Target, an MDMPI C-terminal domain-containing protein from an unclassified Streptomyces (possibly a single domain of it): MALPAPWPHEPARIGLHAAEGESWVLDLTASGSRVLDGRPETATGLHGPASDLLLTLHGRLSADSLRIQGDRAVLENLLSWPHLD

Starting antibody Fv, heavy and light variable domains: VH: QVQLVQSGAEVKKPGSSVKVSCKASGGIFSNYFISWVRQAPGQGLEWMGWILPLFKYANYAQKFQGRVIITADESSNTAYMELNSLKSEDTAVYYCAKHSNRRSSSSSGYLDGELDIWGQGTMVTVSS VL: DIVLTQTPLSLPVSLGDQASISCRSSQSLLDSNGNNRLHWYLQKPGQSPKLLIYKASNRASGVPDRFSGSGSGTDFTLKISRVEAEDLGVYFCSQVVYTEYITFGAGTKLELK

Predicted complex (target, then binder):
Amino acid sequence: MALPAPWPHEPARIGLHAAEGESWVLDLTASGSRVLDGRPETATGLHGPASDLLLTLHGRLSADSLRIQGDRAVLENLLSWPHLD
Amino acid sequence: QVQLVQSGAEVKKPGSSVKVSCKASGGIFSNYFISWVRQAPGQGLEWMGWILPLFKYANYAQKFQGRVIITADESSNTAYMELNSLKSEDTAVYYCAKHSNRRSSSSSGYLDGELDIWGQGTMVTVSS
Amino acid sequence: DIVLTQTPLSLPVSLGDQASISCRSSQSLLDSNGNNRLHWYLQKPGQSPKLLIYKASNRASGVPDRFSGSGSGTDFTLKISRVEAEDLGVYFCSQVVYTEYITFGAGTKLELK
């Protein structure tokens, strides 16, 4: 399993949209989390250079330079979640 | 405790390819940054690239761009480095290494670069 | 590209000596948080490199306190207060700033006189 730790909040999907054109959708659930094979639309997302997005998710970079789409509180919960560090 | 165990030594001919494996135990493999570093006999260390297994996203040193492919298989907790079009100067010990798990508190766009756990190394000899 | 220059390339010592190894960077390694992204590794004969000092001055887990790192910006020093036989090997500095690429110094071989 990718991330077996349970997500402690309401289930969410986060779109990650690289300036280079790549995208990912991170699926956060109480039964574990994973990157989806498809690219469903999401209400919440992050936009920026690919490495900046991924470094931010893994606790190596502040989100200050990224563009936030949708609910900031969902993203703050994700970025404070230590299981990605 | 995290450990990285690499595949065994290889002898290859010029023009062929090699694929070295790096199996992780302990921790959450999908969340590692795994780098590959090589060392030619009697020489220093040369970084080749890193991978994030969760996103299957790899970043390469410019020197190796186009010749190296770094991949990961989350189901087997294994990272791979494939080096193509081998030459005699590719003879080296190839290491995988895990980046430290540290949260940055800065607005810096930098990977911290600490390699805290290293594999045992894989000798690849390229000779005709 | 950032170049790391280590001096000396070879450092002969007697056991019990103090040793000092320099790493100079072509550009500042200080980030906006005040951290220097400069790390030190020891590679003992026949072994993989091991992390010794991270962010210029922090000892990695299990590293004896006879090892200390100092410096900021472009000039960094690794000191060993009393060299023991287990300290022999090649010391490398490394960095990552601005490019997300890691580079290493050429190494300093600590060896017996």
């Amino acid at each position: 399993m990718a991330l077996p730790a349970p997500w402690p909040h309401e289930p969410a999907r986060i779109g990650l949209h690289a300036a280079e054109g790549e995208s990912w959708v991170l699926d956060l659930t109480a039964s574990g989390s994973r990157v989806l094979d498809g690219r469903p639309e999401t209400a919440t997302g992050l936009h920026g250079p690919a490495s900046d997005l991924l470094l931010t998710l893994h606790g190596r970079l502040s989100a200050d330079s990224l563009r936030i789409q949708g609910d900031r509180a969902v993203l703050e919960n994700l970025l404070s979640w230590p299981h990605l560090d | 405790q995290v450990q990285l165990v690499q595949s065994g030594a290889e002898v290859k001919k010029p023009g062929s390819s090699v694929k070295v494996s790096c199996k992780a135990s302990g921790g959450i493999f999908s969340n590692y940054f795994i780098s590959w570093v090589r060392q030619a006999p009697g020489q220093g260390l040369e970084w080749m690239g890193w991978i994030l297994p969760l996103f299957k996203y790899a970043n390469y040193a410019q020197k190796f761009q186009g010749r190296v492919i770094i991949t990961a298989d989350e189901s087997s907790n294994t990272a791979y480095m494939e080096l193509n079009s081998l030459k005699s100067e590719d003879t080296a010990v190839y290491y995988c290494a895990k980046h430290s798990n540290r949260r940055s508190s800065s607005s810096s766009g930098y990977l911290d670069g600490e390699l805290d756990i290293w594999g045992q190394g894989t000798m690849v000899t390229v000779s005709s | 590209d950032i170049v790391l220059t280590q001096t000396p390339l070879s450092l002969p010592v007697s056991l019990g000596d103090q040793a000092s190894i320099s790493c100079r960077s072509s550009q500042s390694l200080l980030d906006s948080n005040g951290n220097n992204r400069l790390h030190w590794y020891l590679q003992k004969p026949g072994q993989s490199p091991k992390l010794l000092i991270y962010k210029a001055s922090n000892r990695a887990s299990g590293v004896p306190d006879r090892f200390s790192g100092s410096g900021s910006g472009t000039d960094f020093t690794l000191k060993i207060s009393r060299v023991e036989a287990e300290d022999l090997g090649v010391y490398f500095c490394s960095q990552v700033v601005y490019t997300e690429y890691i580079t290493f110094g050429a190494g300093t071989k600590l060896e017996l006189k």

The site combined a helical stretch of the target from Ala50 to His58, the following loop around Arg60, a strand surface including Trp24, and both termini. At the start, heavy Phe55 in CDR-H2 lay among target Leu16, Trp24, Val35, Leu54, Leu57 and His58, with heavy Leu52 and heavy Tyr57 alongside. CDR-H1 touched the termini and the helix, CDR-H3 reached Arg60 and Asp85, and CDR-L3 met Ser51.

Numbering runs sequentially along each chain. Binder residues are marked heavy or light, and all others belong to the target. Every structure and binding effect here came from computation, not experiment.

## Round 1: heavy S104T

Predicted binding was essentially unchanged by heavy S104T in CDR-H3. The serine had only grazed target Arg60, and the threonine, larger by a methyl group, made no stable contact. Heavy Arg102 picked up Gly59 and light Tyr98 picked up Leu61, while heavy Arg103 lost its salt bridge to Asp85. The starting sequence remained the working design.

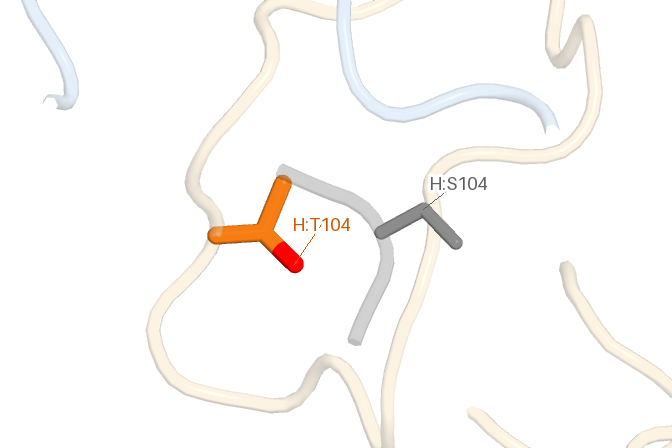
Heavy S104T with the old binder overlaid on the new pose, old side chain gray and new orange; target residues, blue in these close-ups, are too distant to appear here. Here and below, any dashes link polar atoms that lie close in one sampled model; some don't hold up in repeat predictions, and the text doesn't count them.

## Round 2: heavy S107L

Heavy S107L, also in CDR-H3, underperformed in silico and was dropped. Serine and leucine both just brushed target Ser62, so the larger hydrophobic side chain apparently found nothing to bury itself against. Farther off, heavy Asn31 lost its hydrogen bond to the His83 backbone.

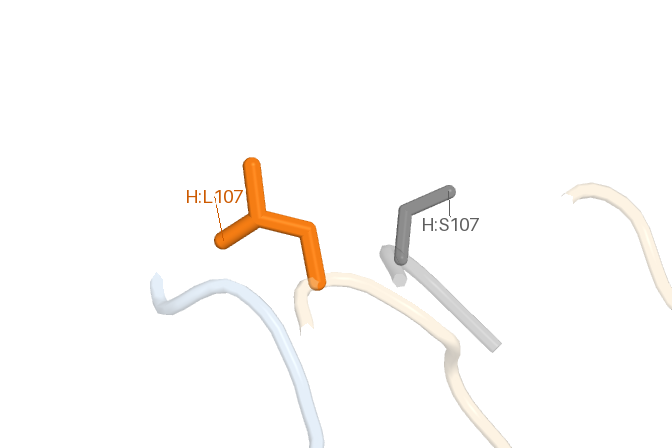
Heavy S107L with the old binder overlaid on the new pose and no target residue near enough to draw.

## Round 3: heavy D112H

The predicted effect of heavy D112H in CDR-H3 was positive. Neither aspartate nor histidine held a steady contact with the target, but their neighbors changed. Heavy Tyr110 gained packing on Ser62, heavy Leu111 formed a backbone-to-backbone hydrogen bond with Gly59, and light Tyr98 reached Leu61. Packing was lost between heavy Leu111 and Leu55, and between heavy Arg103 and Asp85.

The benefit was probably indirect: replacing the charged aspartate may have let CDR-H3 settle against the target loop. The substitution entered the working design.

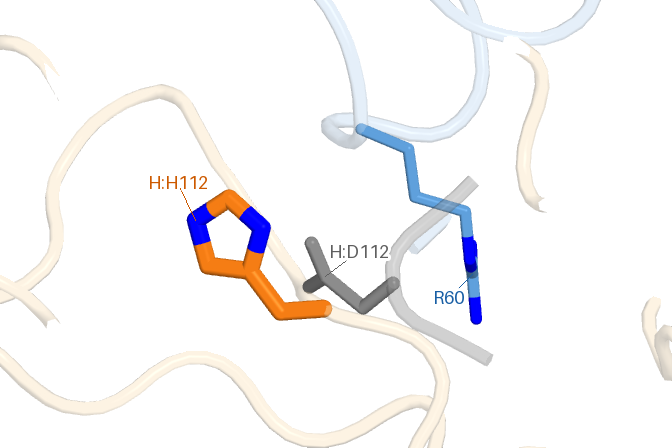
Heavy D112H beside target Arg60.

## Round 4: light T99P

Light T99P in CDR-L3 was predicted to be advantageous and was carried forward. The threonine had rested against target Ser51 and Leu55. Proline kept only Ser51, but light Tyr98 took up Leu55. Heavy Tyr57 traded its packing on Ser51 for a hydrogen bond, and heavy Asn59 also bonded to that serine. Proline restricts the backbone, which may have held CDR-L3 in a shape suited to this end of the helix.

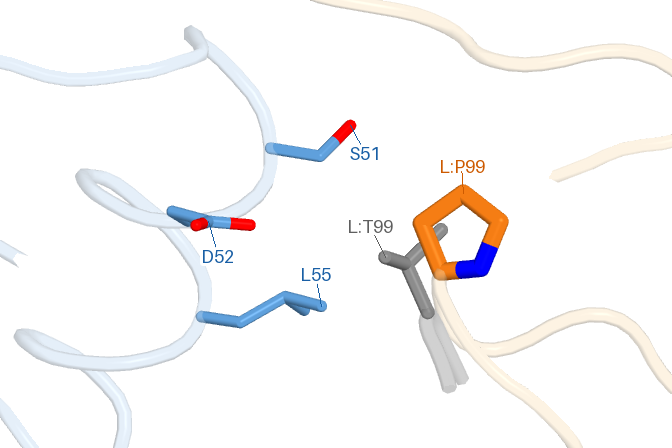
Light T99P with target Ser51, Asp52 and Leu55.

## Round 5: heavy I28M/N31F

With heavy I28M/N31F in CDR-H1, predicted binding was sharply reduced. Heavy Ile28 had lain against Pro4, while heavy Asn31 had hydrogen-bonded to the His83 backbone and touched Asp85. The variant could not be placed reliably on the target, leaving its contacts unknown. Phenylalanine cannot reproduce the amide's hydrogen bond, a plausible cost, but the methionine could also have been responsible. Neither was kept.

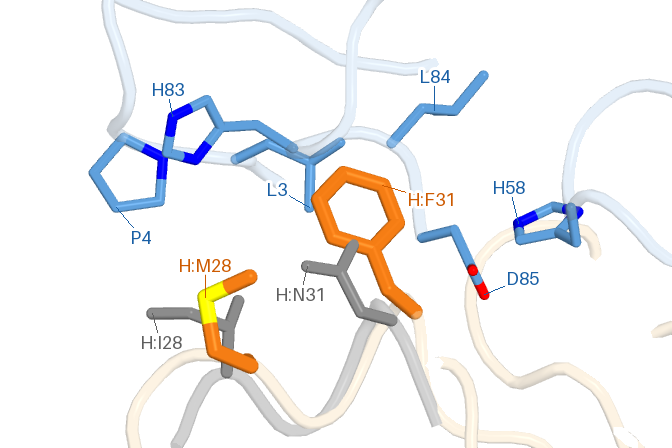
Heavy I28M/N31F overlaid on the earlier design's pose, with target Leu3, Pro4, His58 and His83 to Asp85.

## Round 6: heavy N31R/L52E

Heavy N31R/L52E was predicted to be severely damaging, and the working design stood. In CDR-H1, the arginine reached further than the asparagine, lying along Leu3 and His83 to Asp85 and bonding to the backbones of His83 and Leu84. In CDR-H2, glutamate kept the leucine's contacts with target Leu54 and His58 and added a hydrogen bond to His58. Heavy Ser30 also bonded to the Ala2 backbone.

However, heavy Phe55 lost its backbone hydrogen bond to Trp24 and its packing on His58, and heavy Tyr57 lost its bond to Ser51. Burying a carboxylate beside a hydrophobic patch may have cost more than the new bonds returned, though the arginine's share could not be separated.

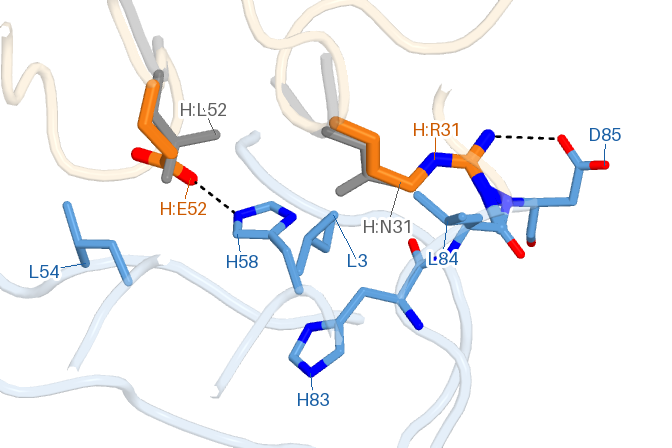
Heavy N31R/L52E with target Leu3, Leu54, His58 and His83 to Asp85.

## Round 7: heavy S108G

Heavy S108G was predicted to be tolerated, with no clear gain, and was not adopted. This CDR-H3 position made no lasting target contact as serine or glycine, so the hydroxyl appeared dispensable.

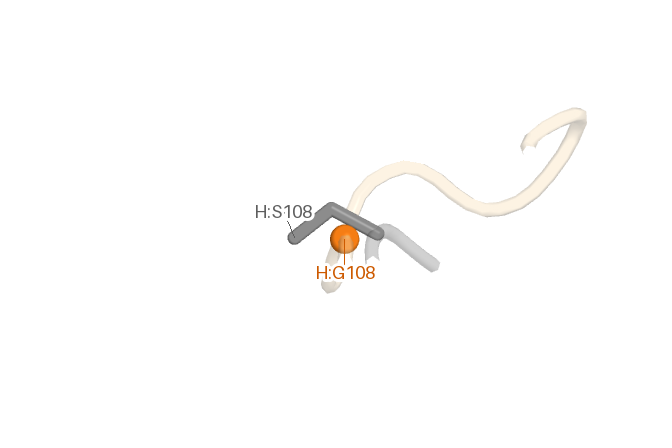
Heavy S108G, with no target residue within drawing range.

## Round 8: heavy R102K/R103K

The CDR-H3 pair heavy R102K/R103K left predicted binding about where it was. Heavy Arg102 had made a salt bridge, a backbone hydrogen bond and packing with Asp85, and had bonded to the Leu79 backbone. Heavy Arg103 had bonded to His83. Afterward, heavy Lys102 scarcely reached Asp85 and heavy Lys103 had no stable partner. These polar contacts evidently mattered little, at least while the positive charges remained. The working design kept its arginines.

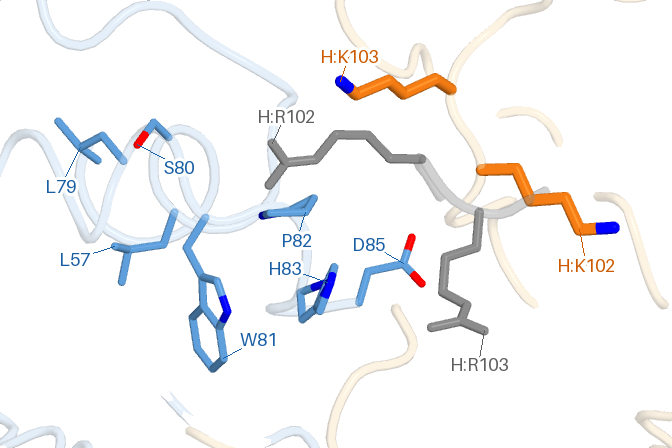
Heavy R102K/R103K with target Leu57, Leu79 to His83 and Asp85.

## Round 9: heavy Y32L/L111Y

Heavy Y32L/L111Y outperformed the working design in silico and replaced it. Heavy position 32 in CDR-H1 had no steady target contact before or after. In CDR-H3, tyrosine kept the leucine's packing on Arg60 but not the backbone bond to Gly59. Also lost were the contact of heavy Phe33 with His58, the bond from heavy Tyr57 to Ser51, and the salt bridge from heavy Arg102 to Asp85.

Those losses did not explain the improvement. An aromatic ring can pair favorably with arginine's flat, charged end, but neither substitution was tested alone.

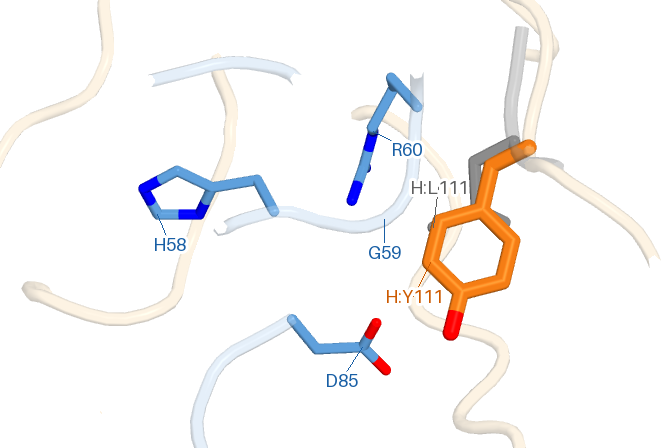
Heavy L111Y with target His58, Gly59, Arg60 and Asp85.

## Round 10: heavy S100Y

For heavy S100Y in CDR-H3, the predicted effect was negative. Both residues hydrogen-bonded to Arg60 through their own backbone, so the ring added no target contact. Heavy Arg102 regained its packing and salt bridge with Asp85 without rescuing the variant. The contacts offered no clear cause, although the bulk may have crowded the loop's base. Serine stayed.

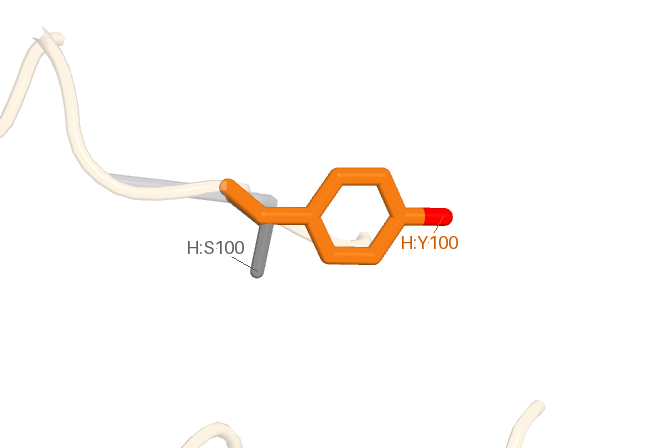
Heavy S100Y, with no target residue close enough to show.

## Round 11: heavy Y57L/Y111H

Heavy Y57L/Y111H fell far below the working design in silico and was discarded. Heavy Tyr57 in CDR-H2 had spanned target Glu22, Trp24, Ala50 and Leu54, and heavy Tyr111 in CDR-H3 had covered Arg60. No dependable pose emerged for the variant. Leucine likely could not cover the same broad surface as the tyrosine ring, and histidine may have suited Arg60 less well, but the blame could not be divided.

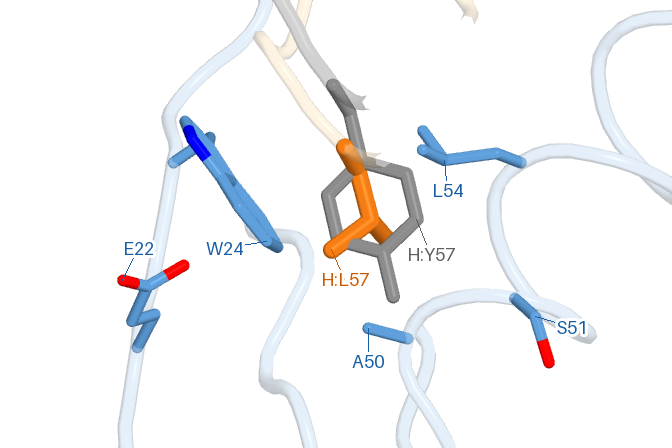
Heavy Y57L with target Glu22, Trp24, Ala50, Ser51 and Leu54.

## Round 12: heavy N101H

Heavy N101H in CDR-H3 was predicted to be neutral and was left out. Histidine retained the asparagine's packing on Asp85 and added a hydrogen bond to its backbone. A bond to the target's last residue, probably exposed and mobile, seemed to be worth little.

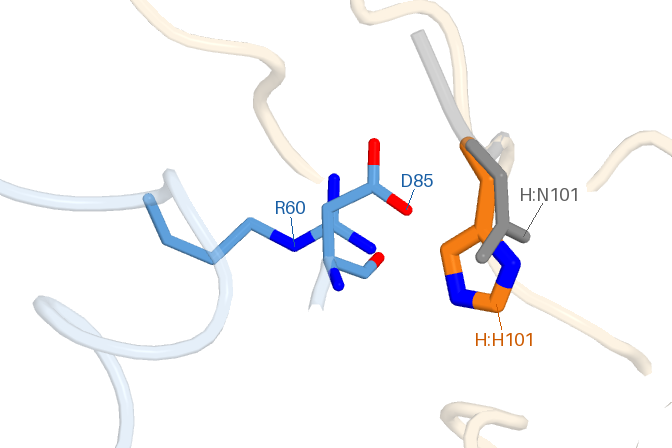
Heavy N101H with target Arg60 and Asp85.

## Round 13: heavy L52F/Y110L

Predicted binding was reduced by heavy L52F/Y110L, which was not retained. In CDR-H2, phenylalanine kept target Leu54 and His58 and extended to Leu55. In CDR-H3, the tyrosine had lain along Gly59, Arg60, Leu61 and Ser62, whereas leucine touched only Leu61. Heavy Tyr57 gained packing on Ser51, but heavy Ser30 left Ala2, and hydrogen bonds were lost from heavy Asn31 to the Asp85 backbone and from heavy Asn59 to Ser51. Poorer coverage of the loop was a reasonable explanation, although crowding by the phenylalanine remained possible.

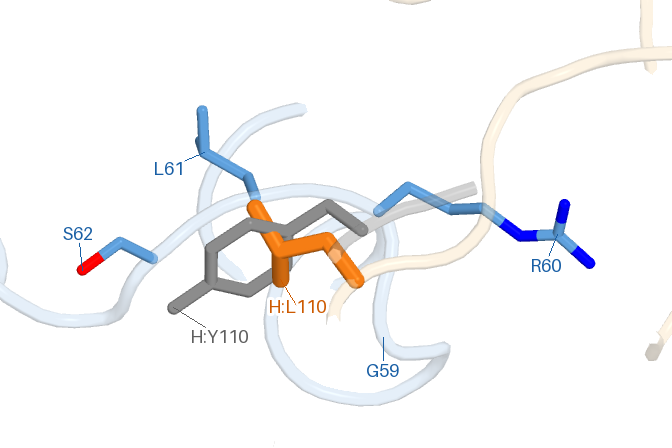
Heavy Y110L with target Gly59 to Ser62.

## Round 14: heavy L52G

The predicted effect of heavy L52G in CDR-H2 was strongly negative, and the leucine was kept. Glycine gave up the contacts with target Leu54 and His58. Heavy Phe33 now touched both, while heavy Ser30 lost Ala2 and heavy Asn31 lost Leu3 and its bond to the Asp85 backbone. This single substitution suggested that the leucine filled a space against the helix that its neighbor could not adequately cover.

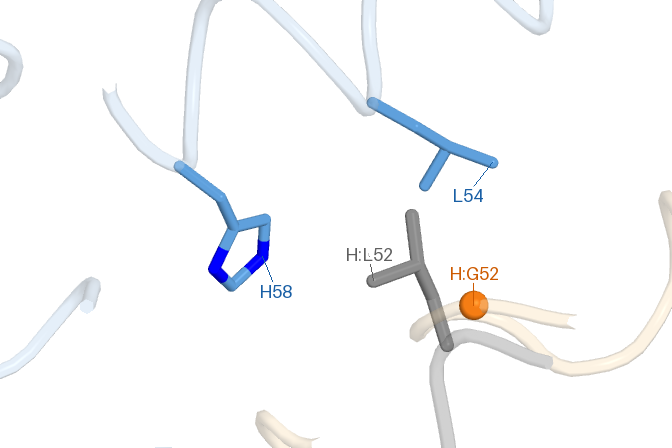
Heavy L52G with target Leu54 and His58.

## Round 15: heavy F33N

Heavy F33N in CDR-H1 underperformed by a wide margin in silico. The phenylalanine had bridged Leu55 and Arg60, whereas asparagine only skimmed Arg60. Heavy Glu74 gained packing on Met1 and a bond to its backbone, but heavy Ser30 lost Ala2 and heavy Asn59 lost Ser51. A small polar amide apparently could not replace a ring that served both leucine and arginine. The working design was unchanged.

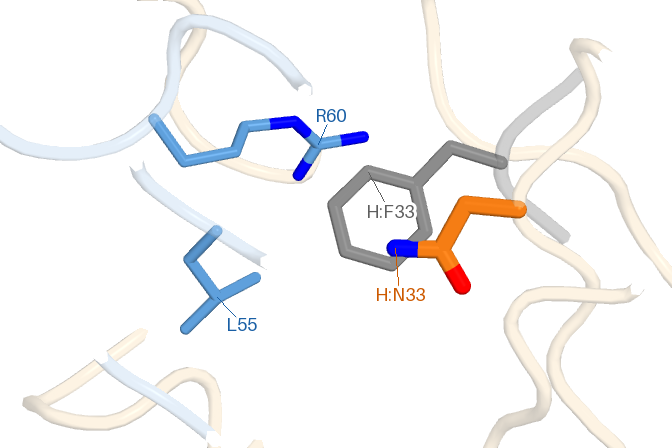
Heavy F33N with target Leu55 and Arg60.

## The final design

The best design was the one from round 9, carrying heavy Y32L/L111Y/D112H and light T99P. Its predicted binding was greatly improved over the start, and its interface was modelled with confidence.

Final sequence: VH: QVQLVQSGAEVKKPGSSVKVSCKASGGIFSNLFISWVRQAPGQGLEWMGWILPLFKYANYAQKFQGRVIITADESSNTAYMELNSLKSEDTAVYYCAKHSNRRSSSSSGYYHGELDIWGQGTMVTVSS VL: DIVLTQTPLSLPVSLGDQASISCRSSQSLLDSNGNNRLHWYLQKPGQSPKLLIYKASNRASGVPDRFSGSGSGTDFTLKISRVEAEDLGVYFCSQVVYPEYITFGAGTKLELK

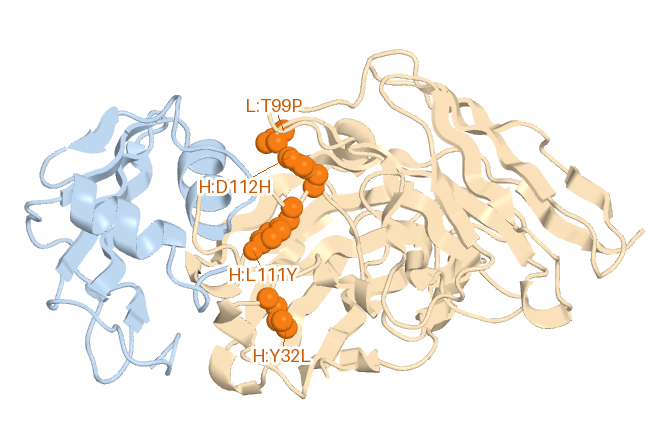
The final complex, target pale blue and binder pale orange, with side chains that differ from the start as orange spheres.

## What the target wanted

The predictions favored hydrophobic and aromatic coverage of the target helix. The clearest evidence was for a space-filling hydrophobic side chain at heavy Leu52, against target Leu54 and His58, and a ring at heavy Phe33, across Leu55 and Arg60. Heavy Phe55 sat in the hydrophobic patch around Trp24 but was never varied. Paired substitutions gave more tentative support to heavy Tyr57 near Trp24, heavy Tyr110 and heavy Tyr111 along the Arg60 loop, and a compact hydrogen-bonding heavy Asn31 at the C terminus. Light Pro99 beside Ser51 and heavy His112 were each favored, probably through loop shape.

The predictions argued against shrinking the central side chains, against bulk at heavy positions 100 and 107, and, less certainly, against a charge at heavy position 52. Extra hydrogen bonds or salt bridges to the target's termini did not by themselves bring a predicted gain.